Interviewer: How does an antibody grip a site where long, flexible, positively charged side chains stand beside exposed helix surface? The target is a BPSL0761 family protein from the Pseudomonas syringae group.

Target sequence: MRPPAEWRASTMTTAYERTRSVIETGGFLARISRDKTLPDRVREQARQLLRHYPTAEAVRLAGRCEAIRQVEV

Starting antibody Fv: VH: QVQLKQSGPGLVQPSQSLSITCTVSGFSLTDYDIHWVRQSPGKGLEWLGLIWAFVFPDYSPAFISRLSISEDNSKSQVFFKMNSLQADDTAIYFCARDTNNIEDSYLDYWGQGTSVTVSS VL: DIVMTQSQKFMSTTVGDRVSITCKASQNIGSDVAWYQQKPGQSPKLLIYSASSRYTGVPDRFTGSGSGTDFTLTISNMQSEDLADYFCQQDYSYPQATFGGGTKLEIK

The predicted pose of the binder on its target:
Amino acid sequence: MRPPAEWRASTMTTAYERTRSVIETGGFLARISRDKTLPDRVREQARQLLRHYPTAEAVRLAGRCEAIRQVEV
Amino acid sequence: QVQLKQSGPGLVQPSQSLSITCTVSGFSLTDYDIHWVRQSPGKGLEWLGLIWAFVFPDYSPAFISRLSISEDNSKSQVFFKMNSLQADDTAIYFCARDTNNIEDSYLDYWGQGTSVTVSS
Amino acid sequence: DIVMTQSQKFMSTTVGDRVSITCKASQNIGSDVAWYQQKPGQSPKLLIYSASSRYTGVPDRFTGSGSGTDFTLTISNMQSEDLADYFCQQDYSYPQATFGGGTKLEIK
Repeated sequence: MRPPAEWRASTMTTAYERTRSVIETGGFLARISRDKTLPDRVREQARQLLRHYPTAEAVRLAGRCEAIRQVEV
Repeated sequence: QVQLKQSGPGLVQPSQSLSITCTVSGFSLTDYDIHWVRQSPGKGLEWLGLIWAFVFPDYSPAFISRLSISEDNSKSQVFFKMNSLQADDTAIYFCARDTNNIEDSYLDYWGQGTSVTVSS
Repeated sequence: DIVMTQSQKFMSTTVGDRVSITCKASQNIGSDVAWYQQKPGQSPKLLIYSASSRYTGVPDRFTGSGSGTDFTLTISNMQSEDLADYFCQQDYSYPQATFGGGTKLEIK
């Protein structure tokens, strides 16, 4: 595995961009879990990650909170 | 009661764009995927793409370069736009609801269709 | 991509007959097939899902069968209102919804 520095989100990432990324990741996991052309192990992993994945509404709320904190700091 | 209502029929000249609005009622777009399918005499039913319950579109590879699907959940509307139409794009265009079952994906409610004619 | 093939484009039948419409998938898709009926001037209607499960409100004379690559929609005791096009659809490779070419029933 690579060091955490390569995983670091850009310091230029806006709250909006992060919010969209999290929502789109949920959609991607849902696609993986439903695409039966993929191996069962991959599909099951996607289902497991989705079990506790936040709703789009919850992600959007967190994004608004992030945007407020970015302006205040 | 579940309904999908589409904008009316269209006459489109070659190279122009097609825009269709699908207005849904009886369910929330945050809970169901909306597919777009067209029907022509020569090609039958063709899947074009969908927009996810998370407002995330996906497109058939054949149409990805000229197709855009978006939505406005506050208005319960899905928007379909296809560019650079040619004569063989003449078809009836449908929006349809995915049941969103984990193990099954089938289209239980369909819009009435929008008849689109592209002059040759 | 998964291809769904309905080899019979037209089928002629009479009221009271038993009609079987076939659909072949290009690969094993288990039971991941839906069948749709489309009457002239109307939108498609879901008849069968998961190869053999009847959708709500669909008459008992419609029966789906098959698994793997070969699927059949059977209409027993054909009625005049069953004049329609019939399409199979795979739901195996989400999100793509690939349809067969259709089979048109003609009553003559």

Designer: It has to reconcile charge with shape. Every structure here is computed, and each effect on binding comes from calculation rather than measurement. H: and L: mark the antibody's heavy and light chains, each numbered sequentially; target residues have no prefix.

Interviewer: Take H:Y32R + H:I102V. H:Y32 has no steady partner, and H:I102 rests against R47.

Designer: The pair is predicted to be neutral. The arginine finds no partner either, the valine only grazes S33, R34 and R47, and H:N101 loses its backbone hydrogen bond to R34. The start remains the working design.

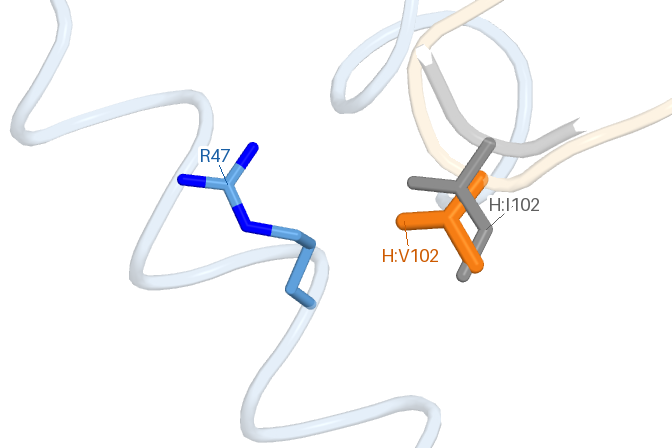
H:I102V beside R47, with the old side chain gray, the new one orange and target residues blue. Each close-up shows one of several predicted models, with close polar atoms joined by dashes; the text counts only contacts that most of the models share.

Interviewer: What about H:E103N + L:Y92F? Both original residues hydrogen-bond to K36. The glutamate also pairs with R43, and the tyrosine lies against K36 and T37.

Designer: The modelled interaction is essentially unchanged. The R43 salt bridge and the tyrosine hydroxyl's bond disappear, while the antibody's backbone bonds and ring packing survive, suggesting these matter more.

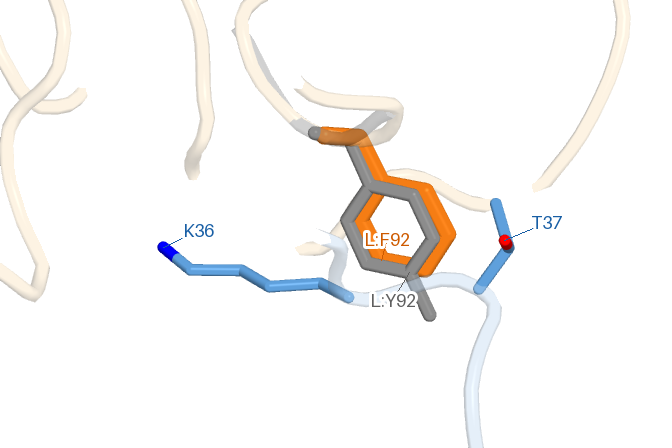
L:Y92F with K36 and T37.

Interviewer: And H:V55I + H:I102V? H:V55 has no regular contact, while H:I102 meets R47.

Designer: Again, no predicted change. H:I55 brushes R60 and H:V102 skims R34 and R47, so close packing against R47 seems dispensable.

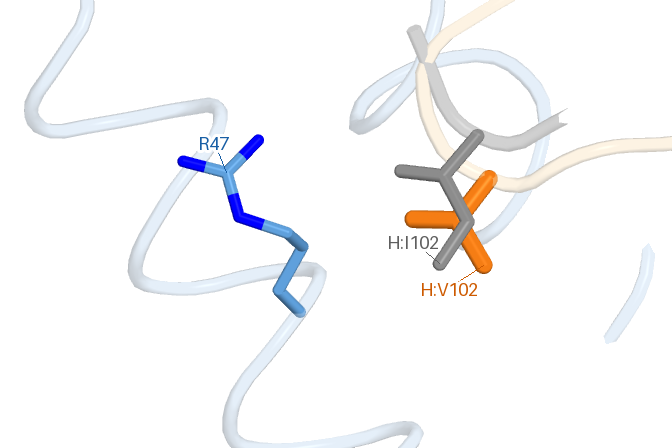
H:I102V next to R47.

Interviewer: H:D33I + H:D104E changes two aspartates, the first salt-bridged to R34, the second just reaching it.

Designer: This variant is predicted to bind about as well. The salt bridge goes, H:W52 leaves G27 and R31, and L:Y94 loses its bond to R34. New packing between H:F54 and T55 may compensate.

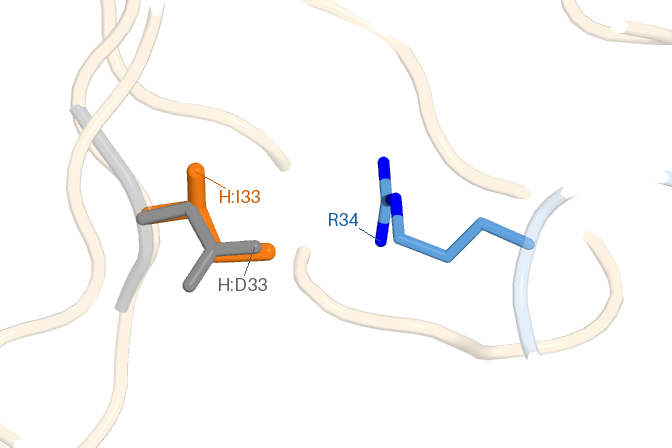
H:D33I near R34, with the old binder laid onto the new pose.

Interviewer: What of H:I102P + L:D32S? The isoleucine contacts R47, and the aspartate lies against K36 in a salt bridge.

Designer: A predicted gain, and this becomes the working design. The serine hydrogen-bonds to K36, the proline grazes S33 and R34, and H:V55 settles against G27. Proline may stiffen its loop helpfully, but neither substitution is isolated.

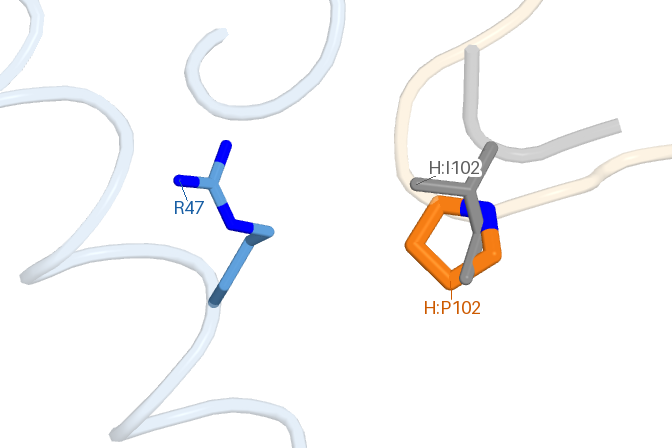
H:I102P beside R47.

Interviewer: Consider H:F56I + H:P102T. H:F56 touches E24 and makes a backbone bond to R31; the proline lightly meets S33 and R34.

Designer: They are predicted to be neutral. Isoleucine keeps the E24 contact. H:F54 gains G26 and G27, perhaps offsetting the loss of H:V55's packing and H:E103's bond to K36.

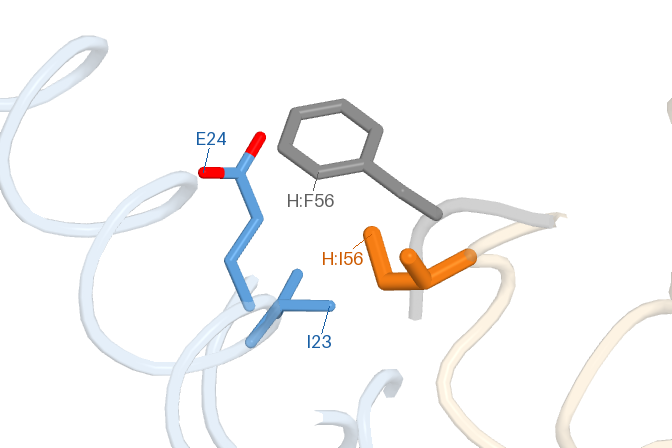
H:F56I with I23 and E24, the old binder overlaid on the new pose.

Interviewer: H:F56Y + L:Y92D alters the ring at E24 and the ring against K36 and T37. What happens?

Designer: A large predicted loss, with no reliable binding geometry to explain it. Removing the light-chain ring is a plausible cause, though the added heavy-chain hydroxyl could contribute.

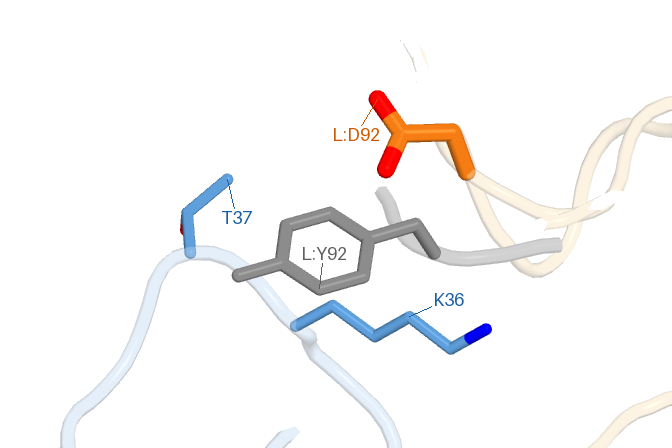
L:Y92D with K36 and T37.

Interviewer: And H:W52L + H:D98P? The tryptophan covers G27, and the aspartate pairs with R34.

Designer: The modelled interaction gets weaker. Leucine hardly reaches G27 and R31, and R34 loses that salt bridge plus bonds to H:D104 and L:Y94. Stripping partners from R34 probably outweighs a new bond between L:D91 and K36.

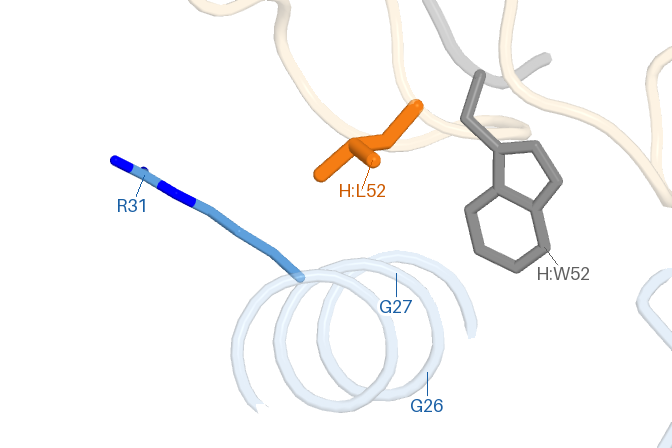
H:W52L near G26, G27 and R31.

Interviewer: How about L:S32D + L:Y94G? The serine bonds to K36; the tyrosine leans on R31 and R34 and hydrogen-bonds to the latter.

Designer: Predicted binding stays level, so neither is kept. The K36 salt bridge returns, and glycine bonds backbone to backbone with R34. H:W52 shifts onto R34 and H:F54 onto G26 and G27, while H:V55 leaves G27. These trades may cancel.

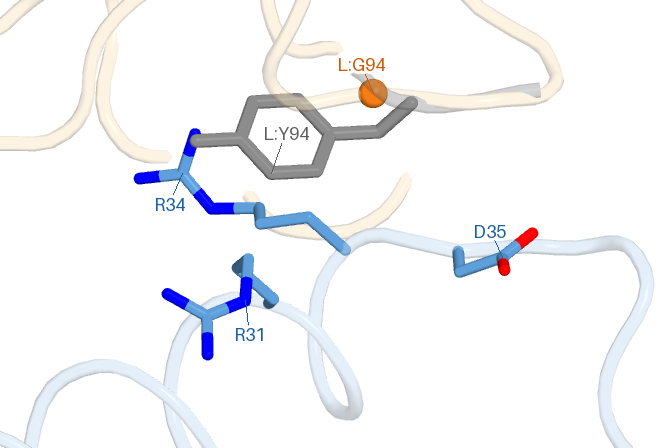
L:Y94G with R31, R34 and D35.

Interviewer: H:V55G + L:Y94G replaces that same tyrosine, along with the valine resting on G27.

Designer: This is predicted to bind far better and becomes the working design. The backbone bond to R34 and the shifts of H:W52 and H:F54 recur, while H:G55 just brushes A56. Removing both side chains may let the helix seat more closely. Since L:Y94G gives no predicted gain alongside L:S32D, its company appears to matter.

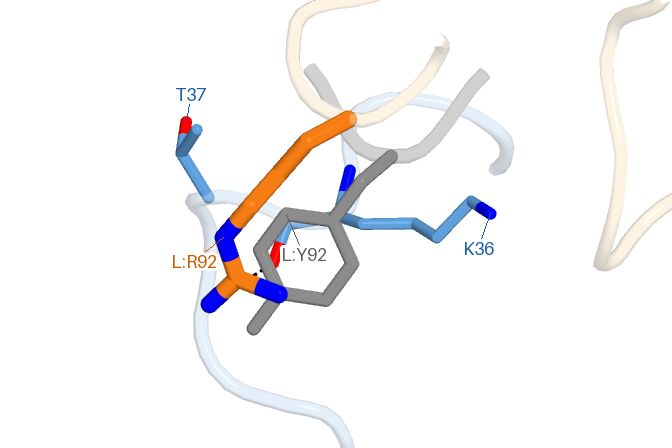
L:Y94G beside R31, R34 and D35.

Interviewer: Stepping back to the working design that still has H:V55 and L:Y94, what of H:F56D + L:Y92R?

Designer: That variant belongs before the double glycine, so here are the two in their proper order. The old rings touch E24, and K36 and T37, respectively. Replacing them is predicted to be deleterious, and no dependable pose emerges, perhaps because charged side chains cannot replace their packing. H:V55G + L:Y94G then follows, as described, and is carried forward.

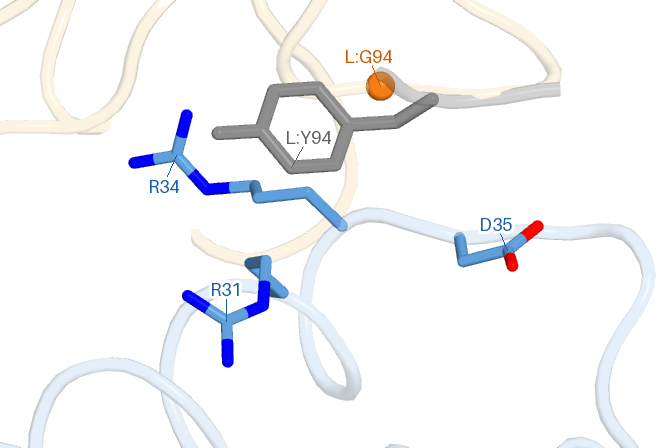
L:Y94G with R31, R34 and D35.

Interviewer: Now H:W52M + L:S32Y. The tryptophan spans A30, R31 and R34, and the serine bonds to K36.

Designer: The modelled interaction gets much weaker. Methionine keeps only A30, tyrosine meets K36 without a hydrogen bond, and H:F54 and H:F56 slide off their earlier partners. The broad tryptophan ring may hold this arrangement together.

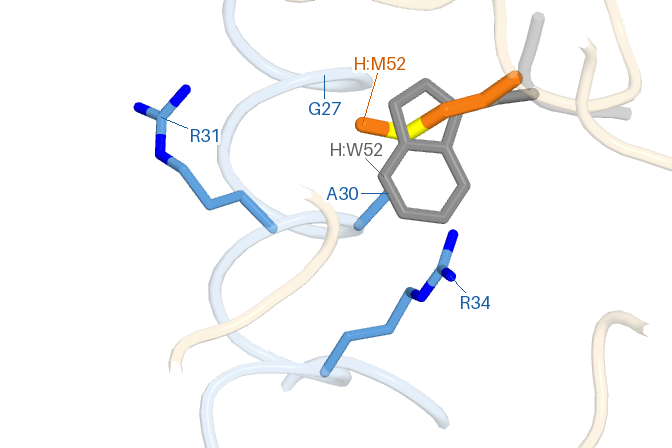
H:W52M with G27, A30, R31 and R34.

Interviewer: And H:G55V + L:G94D? The first glycine grazes A56; the second bonds to R34's backbone.

Designer: A large predicted loss. Valine contacts A56 and aspartate forms a salt bridge with R34, but the backbone bonds from L:94 to R34 and H:F54 to A56 vanish. Close backbone approach seems worth more than the added contacts.

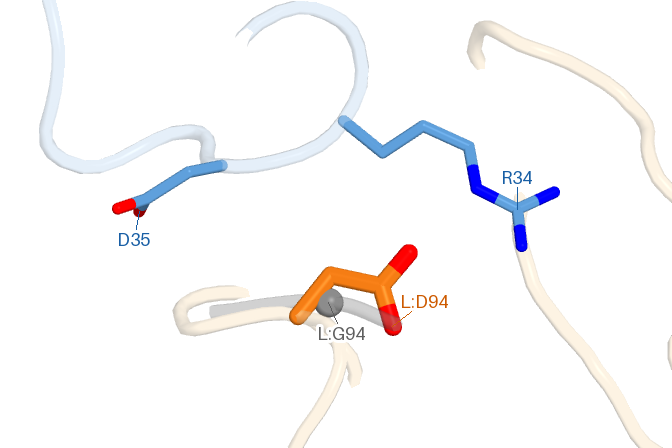
L:G94D beside R34 and D35.

Interviewer: What about H:F54H + H:E103D? H:F54 covers G26 and G27 and bonds to A56's backbone; H:E103 has a backbone bond to K36.

Designer: It is predicted to bind worse. Histidine keeps the A56 bond and adds one to L50's backbone but leaves the glycines, while aspartate trades K36 for R43 and R47. Those salt bridges apparently cannot repay the lost packing.

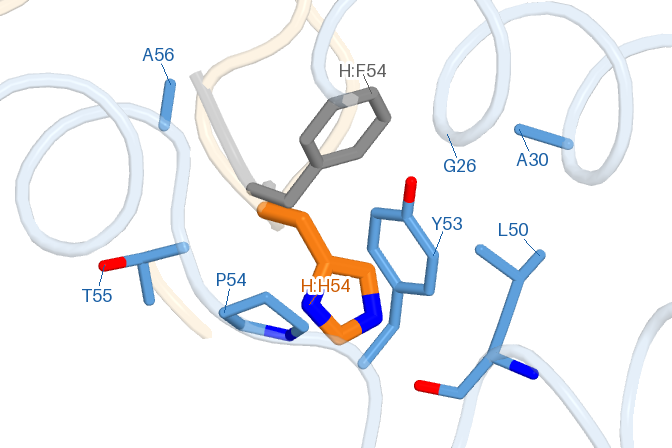
H:F54H near G26, L50, T55 and A56.

Interviewer: Take H:D98N + H:P102K. The aspartate pairs with R34, and the proline skims S33 and R47.

Designer: The pair is predicted to be beneficial and joins the working design. Asparagine hydrogen-bonds to R34, lysine adds a backbone bond to it, and H:F54 gains T55, although H:S105 and L:S32 lose hydrogen bonds. The loop may fit R34 better, but the credit cannot be divided.

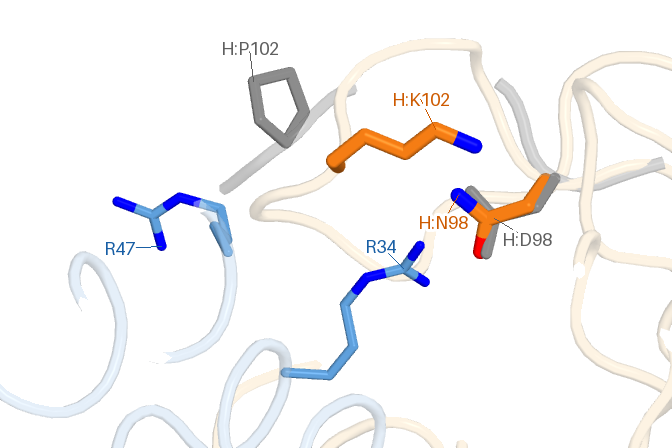
H:D98N + H:P102K with R34 and R47.

Interviewer: And H:D58P + L:S32D? H:D58 lies against R31 in a salt bridge, while the serine now hardly reaches K36.

Designer: It is predicted to bind far worse. Proline only brushes R31, and H:F54 loses G27 and its A56 bond, though the K36 salt bridge returns. Losing R31's partner or distorting the loop is the likelier cause, since L:S32D also occurs in a neutral variant.

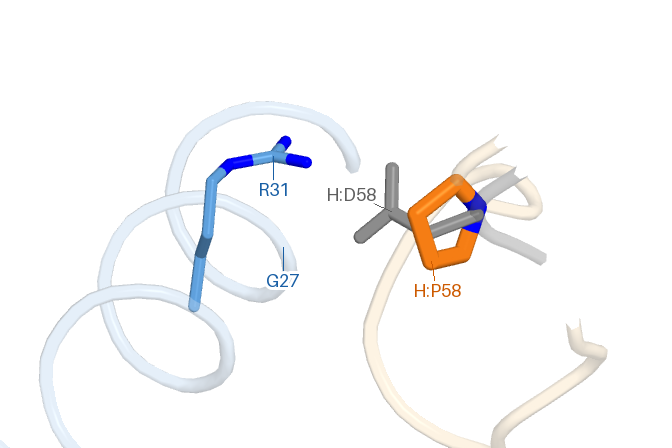
H:D58P beside G27 and R31.

Interviewer: Which design comes out best?

Designer: The one carrying H:V55G + H:D98N + H:I102K + L:D32S + L:Y94G. It is predicted to bind far better than the start, with a confidently modelled interface.

Final sequence: VH: QVQLKQSGPGLVQPSQSLSITCTVSGFSLTDYDIHWVRQSPGKGLEWLGLIWAFGFPDYSPAFISRLSISEDNSKSQVFFKMNSLQADDTAIYFCARNTNNKEDSYLDYWGQGTSVTVSS VL: DIVMTQSQKFMSTTVGDRVSITCKASQNIGSSVAWYQQKPGQSPKLLIYSASSRYTGVPDRFTGSGSGTDFTLTISNMQSEDLADYFCQQDYSGPQATFGGGTKLEIK

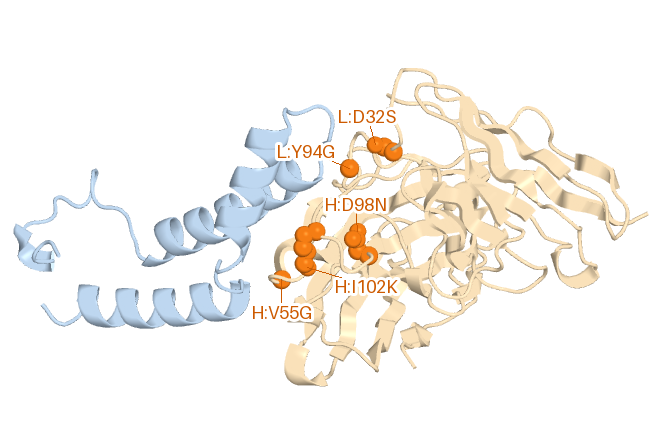
The final complex, with the target pale blue, the binder pale orange and side chains that differ from the start as orange spheres.

Interviewer: So what does this target want from a binder?

Designer: The predictions favor large rings against the helix: H:W52 across A30, R31 and R34, and H:F54 over G26 and G27. They favor a hydrophobic side chain at H:56, an aromatic one at L:92 against K36 and T37, and an acid at H:58 for R31. R34 is best surrounded by polar partners, namely H:D33, H:N98 and backbone bonds from H:102, H:104 and L:94. Glycines at H:55 and L:94 together appear to allow the closest fit.

Because the substitutions come in pairs, single-position lessons are inferences. Still, the predictions argue against shrinking H:W52, making H:54 polar, charging L:92, putting proline at H:58 or H:98, or refilling both glycine positions. An extra salt bridge is a poor trade when it costs ring packing or backbone hydrogen bonds.